Scientist: The target is a Tir chaperone protein (CesT) family protein from Succinivibrio dextrinosolvens: MSLFENIMKDFSEETNLEVKIESDNSCAFEFEDLLIVLQYRQAADDIVMFCPLSDPEKIPVFSKEVLYKALSLSFNGEGTGGNFIGISEGALILSRIIPIEQLDGKKLMKILSEFSDKAVFIRDVLKDVYSISKGDEDLGTRDSAKSSVASSLMDVLPV

The starting design is a 90-residue minibinder: MSEEEKEEKLSPEEAKKKLKEILEMDDAEKIKEALEEKGYSVIFQSENNGKKSFIFKKKGSPTLQFVLIKADKKTGKLIRAAIYIIKEIQ

Structure prediction before any mutation:
């Protein structure tokens, strides 16, 4: 049994997740409503952990405001917790490289917890940025039929 | 050569469109069967708070292709779905 297989077995016991390693040395699971993918890279002898940051159906892949914010968060690593933000096949992806030496299931669980907290934070920031830009664009499409007295009111604010 | 290449080499956007049509079935078991016919297999599933989650992975693909669905356990009705295509990590 490889070191990677042992680590994932230990991790599965720690988390009560039924995580299975695929023939391409990858595995995936859901954690905190995130798709988490781990892939062992034999040549580098490390694990890449990654997850999509956006649901493409809710945040368009090439929103200027979303992309600008993602790059801004990446500038000094603070906004990403030292993880990488990238684009793969039209999705924003958070990733981290984890050396396998001296890694065990408990350490991997701690890394996952920190990674997922940052992923949720970034996703929420990007969602807010998109919602503000979309609210401005959608202002003219609001139905005001039920509030005809509000047709000229000043309480119409961007959402 | 070109006909087979055309039909088998959909862009990521075209592949997502066809998967979205499957997800419109709004029933987890029907979606699972349709995805399995398209070369996906369930690699992870869980139950929590009356909901079932499934992660499907495309078999034999050089890219990492996943479909995630979450459905009501009792009715099988779809709650959430997402399609992810990710380049292979080197």
């Amino acid at each position: 049994m490889s070191l990677f297989e042992n680590i994932m077995k230990d991790f599965s016991e720690e988390t009560n997740l039924e995580v299975k390693i695929e023939s391409d040395n990858s595995c995936a699971f859901e954690f905190e409503d995130l798709l988490i993918v781990l892939q062992y890279r034999q040549a580098a002898d490390d694990i890449v952990m990654f997850c999509p940051l956006s649901d493409p159906e809710k945040i368009p892949v090439f929103s200027k405001e979303v992309l600008y914010k993602a790059l801004s968060l990446s500038f000094n690593g603070e906004g990403t917790g030292g993880n990488f933000i990238g684009i793969s096949e039209g999705a924003l992806i958070l990733s981290r490289i984890i050396p396998i030496e001296q890694l065990d299931g408990k350490k991997l669980m701690k890394i996952l917890s920190e990674f997922s907290d940052k992923a949720v934070f970034i996703r929420d920031v990007l969602k807010d940025v998109y919602s503000i830009s979309k609210g401005d664009e959608d202002l003219g499409t609001r139905d005001s039929a039920k509030s005809s007295v509000a047709s000229s009111l000043m309480d119409v604010l961007p959402v | 050569m070109s006909e087979e290449e055309k039909e088998e080499k959909l862009s990521p956007e075209e592949a997502k469109k066809k998967l979205k049509e499957i997800l419109e079935m709004d029933d987890a078991e029907k979606i699972k069967e349709a995805l399995e016919e398209k070369g996906y297999s369930v690699i992870f599933q869980s139950e929590n708070n009356g909901k079932k989650s499934f992660i499907f992975k495309k078999k034999g693909s050089p890219t990492l292709q996943f479909v995630l669905i979450k459905a009501d356990k009792k009715t099988g009705k779809l709650i959430r779905a997402a399609i992810y295509i990710i380049k292979e990590i080197q």

Where do they meet?

Colleague: The binder's strands cover a hydrophobic patch on the target's strands, including A28, L35, V37, F50 and I93, bordered by acidic residues such as D24, E30 and D33. All structures and binding outcomes here are computed predictions, not assay measurements. Each trial alters the best binder so far, the parent.

Scientist: Trial 1 changes I to F at position 55, F to V at 66, I to Y at 83 and I to H at 85. Binder I55 touches target F29, E30 and L35, while F66 covers target A28, L35 and V37. Is the target predicted to be bound less tightly?

Colleague: Yes, far less tightly. The binder shifts, its F55 reaches target A28, and its V66 only grazes target L35. Crowding at 55 or lost packing at 66 could be responsible.

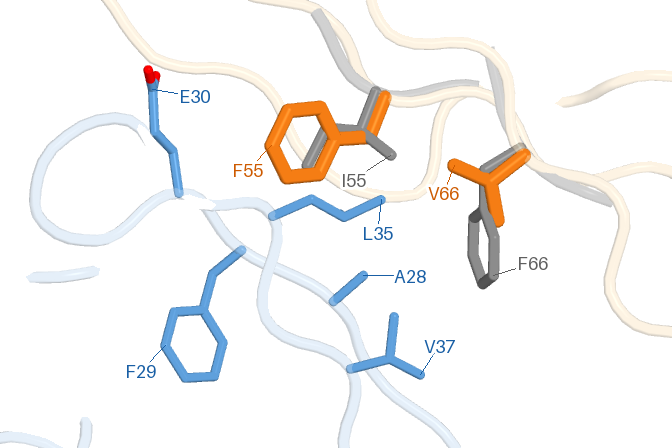
I to F at 55 and F to V at 66 near target A28, F29 and L35, with old side chains gray, new ones orange and target residues blue. The close-ups each come from a single predicted structure, whose polar contacts are dashed; a bond that most other predictions lack is treated as absent in the text.

Scientist: Trial 2 changes K to V at position 20, F to K at 66, K to H at 70 and K to L at 87. Binder F66 covers the patch, K20 pairs with target E57, and K70 with target E30 and D33. Does predicted affinity go up or down?

Colleague: Down. Those salt bridges disappear, and binder K66 misses target V37 while bringing charge to a hydrophobic surface. Either may hurt.

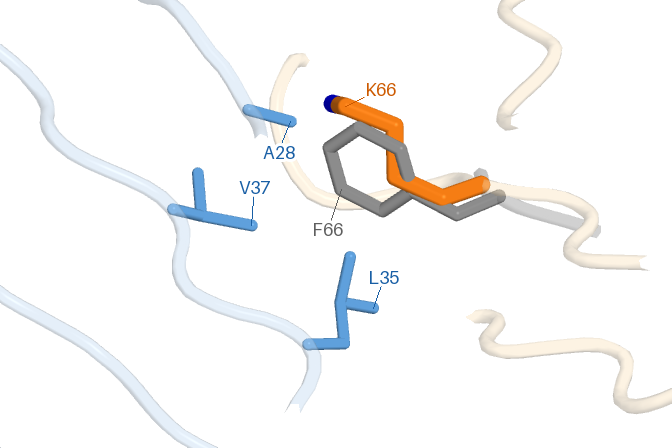
F to K at 66 beside target A28, L35 and V37.

Scientist: Trial 3 changes S to R at position 46, L to K at 68, R to Y at 80 and K to H at 87. The first three only skim the target; binder K87 touches target E89 and bonds through its backbone to S88. What is the expected outcome?

Colleague: Probably unchanged binding, so the parent stays. Binder K68 forms salt bridges with target E30 and D33, perhaps offset by contacts lost at 80 and 87.

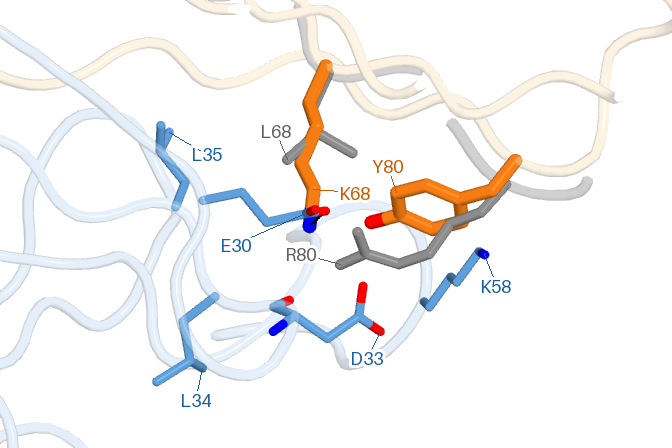
L to K at 68 and R to Y at 80, with target E30 and D33.

Scientist: Trial 4 changes I to R at position 55 and Y to W at 84. Both old residues lie against target L35. Tell me whether the variant gains or loses predicted affinity.

Colleague: It loses a great deal. The binder cannot be placed reliably, so its contacts are unknown. Burying arginine's charge is a plausible cause, though the larger tryptophan may contribute.

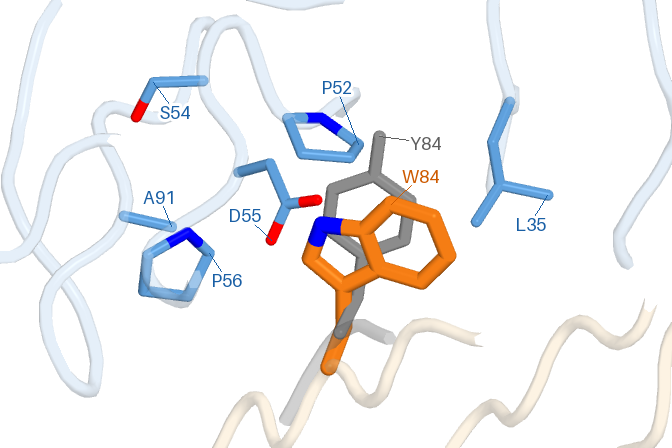
Y to W at 84, with target L35, P52 and P56.

Scientist: Trial 5 changes F to Y at position 66, over the patch, and I to F at 86, which touches target F50 and I93. Is this predicted to bind more tightly than the parent?

Colleague: Yes, and it becomes the parent. Binder Y66 keeps the old ring's contacts, while F86 additionally reaches target L35 and P52. Broader hydrophobic coverage may help, but neither substitution is tested alone.

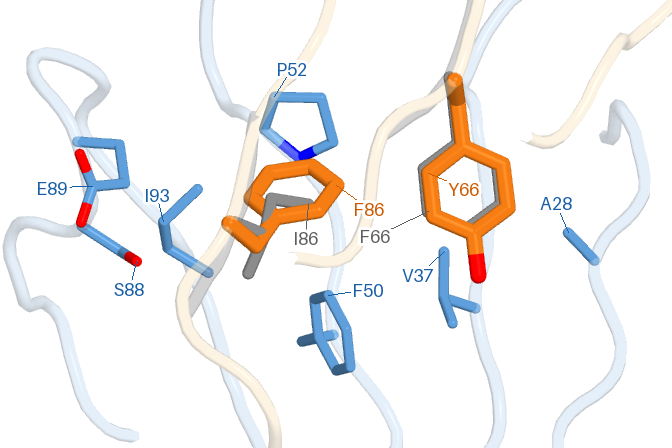
I to F at 86 and F to Y at 66, with target V37, F50, P52 and I93.

Scientist: Trial 6 changes S to L at position 46, Y to L at 66, K to R at 70 and A to S at 81. Binder Y66 covers target A28, L35 and V37; K70 pairs with target E30 and D33. By your estimate, is binding strengthened, weakened or preserved?

Colleague: Preserved, by this estimate, and the parent stays. Binder R70 keeps the salt bridges, and L66 retains only target L35, suggesting that a ring at 66 is optional.

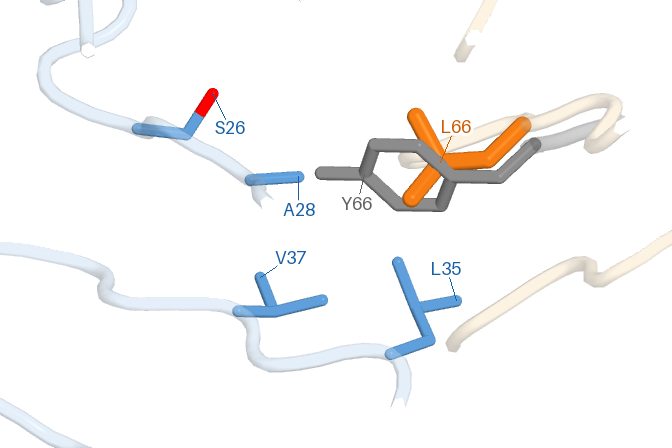
Y to L at 66 near target A28, L35 and V37.

Scientist: Trial 7 changes F to L at position 44 and I to F at 55. Both old residues touch target F29 and E30, and binder F44 also reaches target L17. Should we expect looser binding?

Colleague: Yes, much looser in the prediction. Binder L44 keeps only target F29, and binder F55, S53 and K70 all lose their hold on target E30. The altered shapes seem to disturb this whole edge.

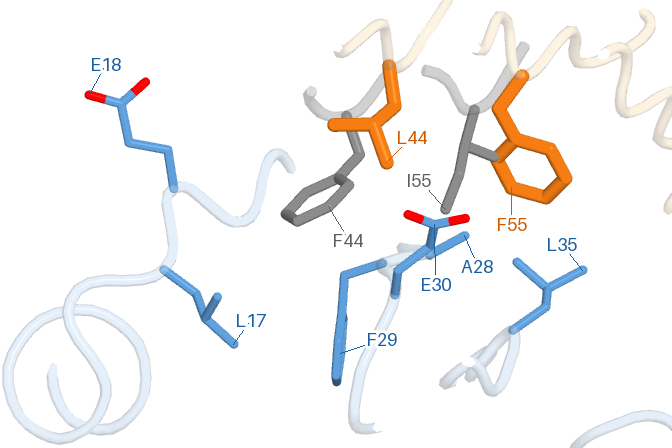
I to F at 55 and F to L at 44, with target L17, F29 and E30.

Scientist: Trial 8 changes S to H at position 53, Y to S at 84, I to N at 85 and I to V at 89. Binder Y84 touches target L35 and P52; I89 meets target Q39, R41, V48 and F50. Which way is predicted affinity pushed?

Colleague: Neither direction, it seems, so nothing is kept. Binder V89 preserves its neighbours, while S84 nearly loses contact, suggesting that ring is dispensable here.

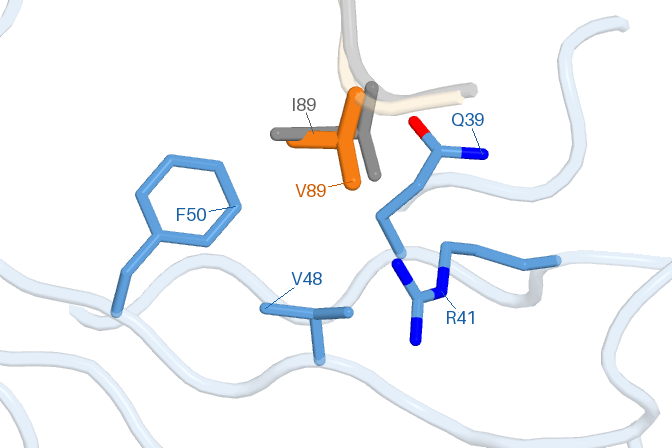
I to V at 89 among target Q39, R41, V48 and F50.

Scientist: Trial 9 changes A to L at position 15, Y to F at 40, L to Q at 68 and I to L at 85. The first two lack steady target contact; binder L68 grazes target E30, and I85 touches target E89. What outcome is expected?

Colleague: Probably improved binding, and all four carry forward. Binder Q68 hydrogen-bonds to target E30 and the D33 backbone, while L85 keeps target E89. An amide plausibly suits this acidic rim, though its contribution is not isolated.

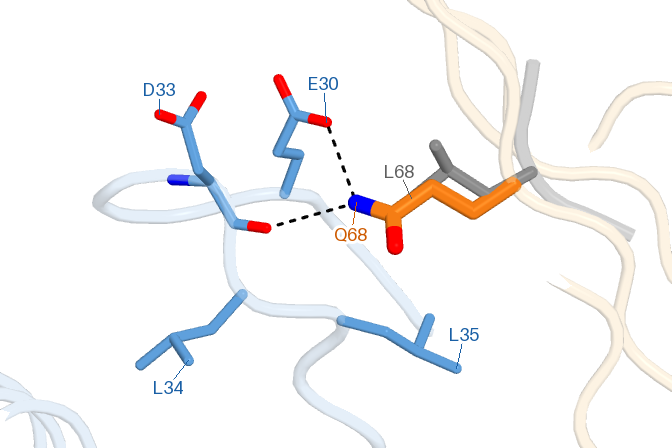
L to Q at 68 beside target E30 and D33.

Scientist: Trial 10 changes F to I at position 44, Q to F at 68, I to A at 83 and L to K at 85. Binder F44 covers target L17, F29 and E30, and Q68 makes those hydrogen bonds. Is predicted affinity gained or lost?

Colleague: Lost. Binder I44 touches target E18 instead, and F68 rests against target E30 without hydrogen bonding. Both changes could matter.

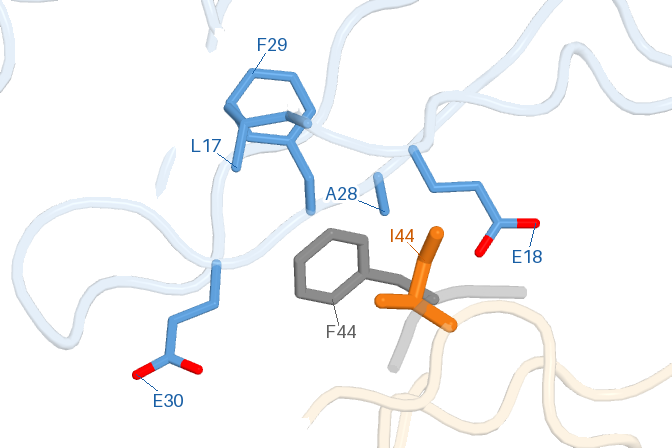
F to I at 44 near target L17, E18, F29 and E30.

Scientist: Trial 11 changes E to D at position 8, I to V at 43, K to H at 59 and L to Q at 64. Binder I43 touches target E22 and A28, L64 skims target F50, and the others lack steady contact. Is modelled binding tighter than the parent's?

Colleague: Yes, making this the new parent. Binder H59 hydrogen-bonds to target D24, which Q64 also brushes, while V43 keeps only target E22. The new bond may help, but the contacts do not settle the cause.

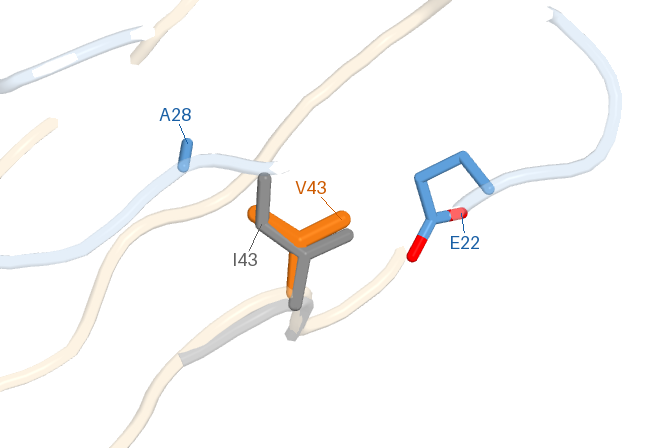
I to V at 43 beside target E22 and A28.

Scientist: Trial 12 changes Q to E at position 45, which has no steady contact, and H to K at 59, the partner of target D24. Would you estimate stronger, weaker or preserved binding?

Colleague: Preserved, by this estimate, so the parent remains. Binder K59 forms a salt bridge with target E22, so histidine alone seems unlikely to explain the previous gain.

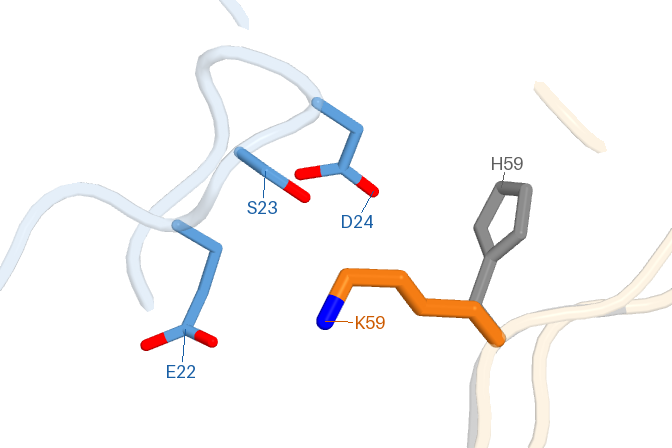
H to K at 59 near target E22 and D24.

Scientist: Trial 13 changes I to H at position 55, K to G at 57, P to K at 62 and F to H at 86. Binder I55 and F86 cover the patch, and K57 bonds to target D24 and S26. Will predicted binding be less tight?

Colleague: Yes, by a wide margin, and no trustworthy arrangement emerges. Polar groups on the patch and a flexible glycine within a strand are both possible causes.

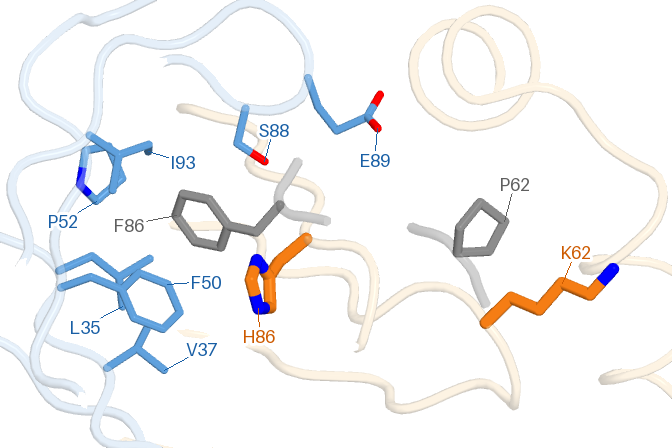
F to H at 86 and P to K at 62, with target L35, F50 and E89.

Scientist: Trial 14 changes F to Q at position 44, against target L17, F29 and E30, and Q to L at 68, bonded to target E30 and D33. In your opinion, is computed affinity up or down?

Colleague: Down. Binder Q44 keeps only target F29, L68 trades its bonds for contact with target L35, and binder S53 and K70 release target E30. Again, that edge appears to loosen.

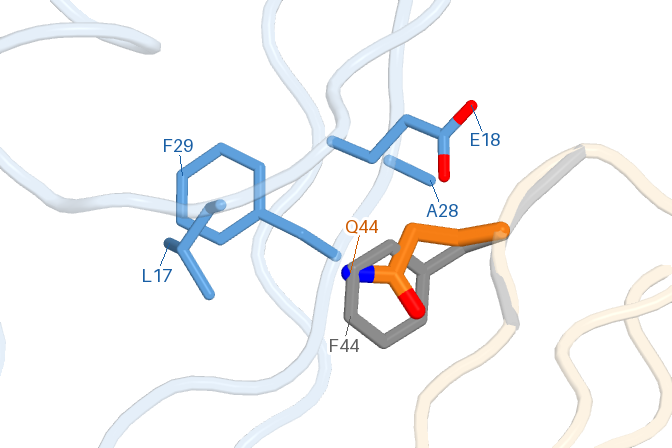
F to Q at 44 near target L17 and F29, with the old binder laid onto the new pose.

Scientist: Trial 15 changes Q to N at position 64, Q to K at 68, L to V at 85 and F to V at 86. Binder Q68 bonds to the rim; F86 spans target L35, F50, P52 and I93. What should we expect?

Colleague: Probably unchanged binding, leaving the parent in place. Binder V86 retains only target F50, but K68 adds salt bridges to target E30 and D33, which may compensate.

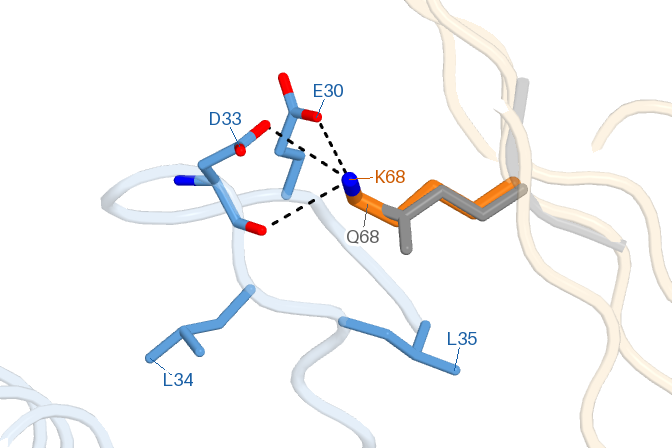
Q to K at 68 beside target E30, D33, L34 and L35.

Scientist: Trial 16 changes K to R at position 18 and N to R at 48, neither in steady contact with the target. Does the variant gain or lose predicted affinity?

Colleague: Neither, and the parent stays. Both arginines also lack steady contact, which probably explains it.

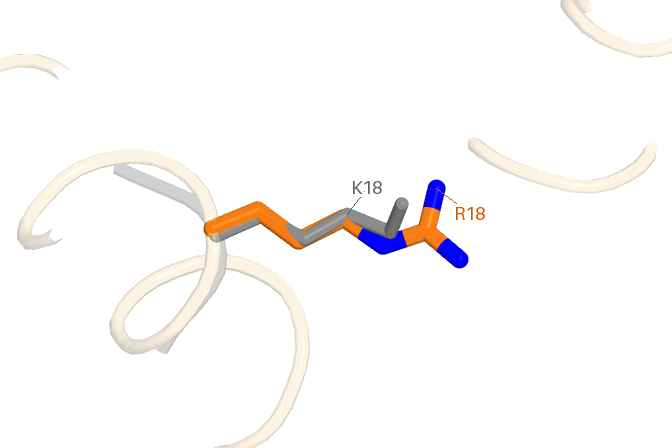
K to R at 18, with no target residue close enough to draw.

Scientist: Trial 17 changes F to Y at position 44, I to L at 55, F to W at 86 and I to A at 89. The first two touch target F29 and E30, the others target F50. Is tighter binding predicted?

Colleague: No, far weaker. Binder Y44 and L55 keep their neighbours, but W86 exchanges target F50 and P52 for V37 and S88, and binder A89 loses contact. Uncovering target F50 may be costly, though poorer fit at 44 or 55 remains possible.

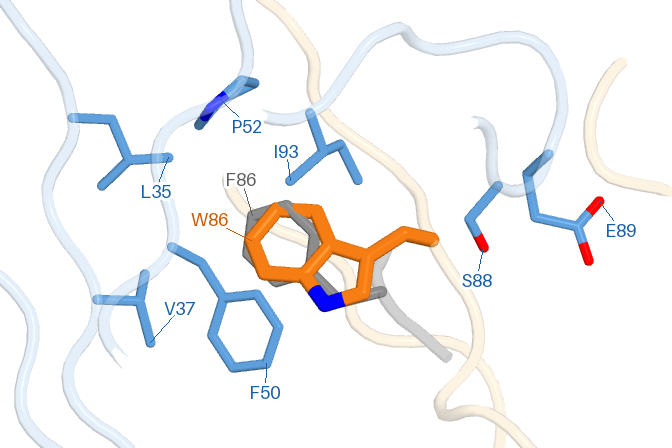
F to W at 86 among target V37, F50, P52 and S88.

Scientist: Trial 18 changes K to L at position 9 and S to R at 46, both without steady target contact. What is your best estimate of the effect on binding?

Colleague: It is predicted to be preserved, so neither is kept. Binder R46 reaches target L17, apparently adding little.

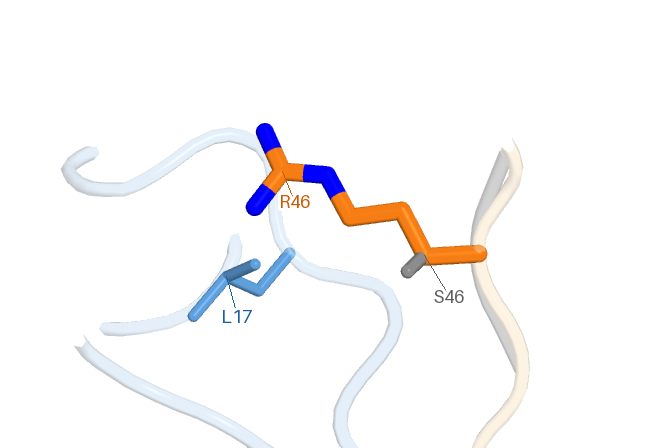
S to R at 46 beside target L17.

Scientist: Which design is best overall?

Colleague: The one combining trials 5, 9 and 11, with a confidently modelled interface and far better predicted binding than the start: MSEEEKEDKLSPEELKKKLKEILEMDDAEKIKEALEEKGFSVVFQSENNGKKSFIFKKHGSPTQQYVQIKADKKTGKLIRAAIYLFKEIQ

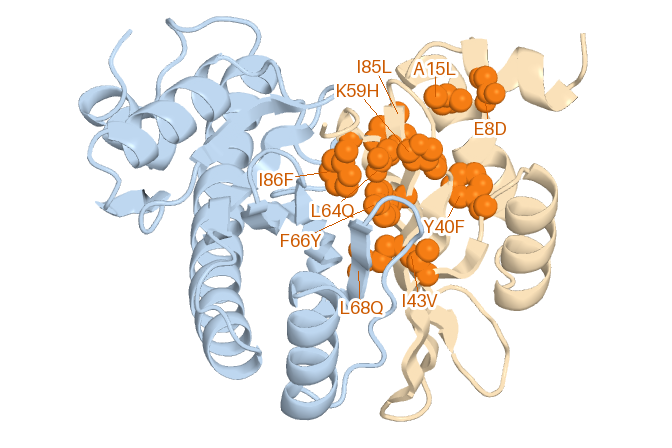
The final complex, with the target pale blue, the binder pale orange and side chains that differ from the start as orange spheres.

Scientist: What does this target want from a binder?

Colleague: The predictions favor well-fitted hydrophobic side chains at the centre. On the binder, that means F44 and I55 against target F29 and E30; every variant replacing either fares worse, though always alongside other substitutions. Tyrosine or leucine serves at 66. Phenylalanine at 86 spans target L35, F50, P52 and I93, although valine is tolerated alongside binder K68. Isoleucine or valine suits 89.

Around the acidic rim, they favor hydrogen-bond donors and positive charges: glutamine or lysine at 68 and lysine or arginine at 70 for target E30 and D33, binder K57 for target D24, and binder K20 for target E57. They disfavor variants that put charge at 55 or 66, remove the rim's salt bridges, or pair tryptophan at 86 with alanine at 89.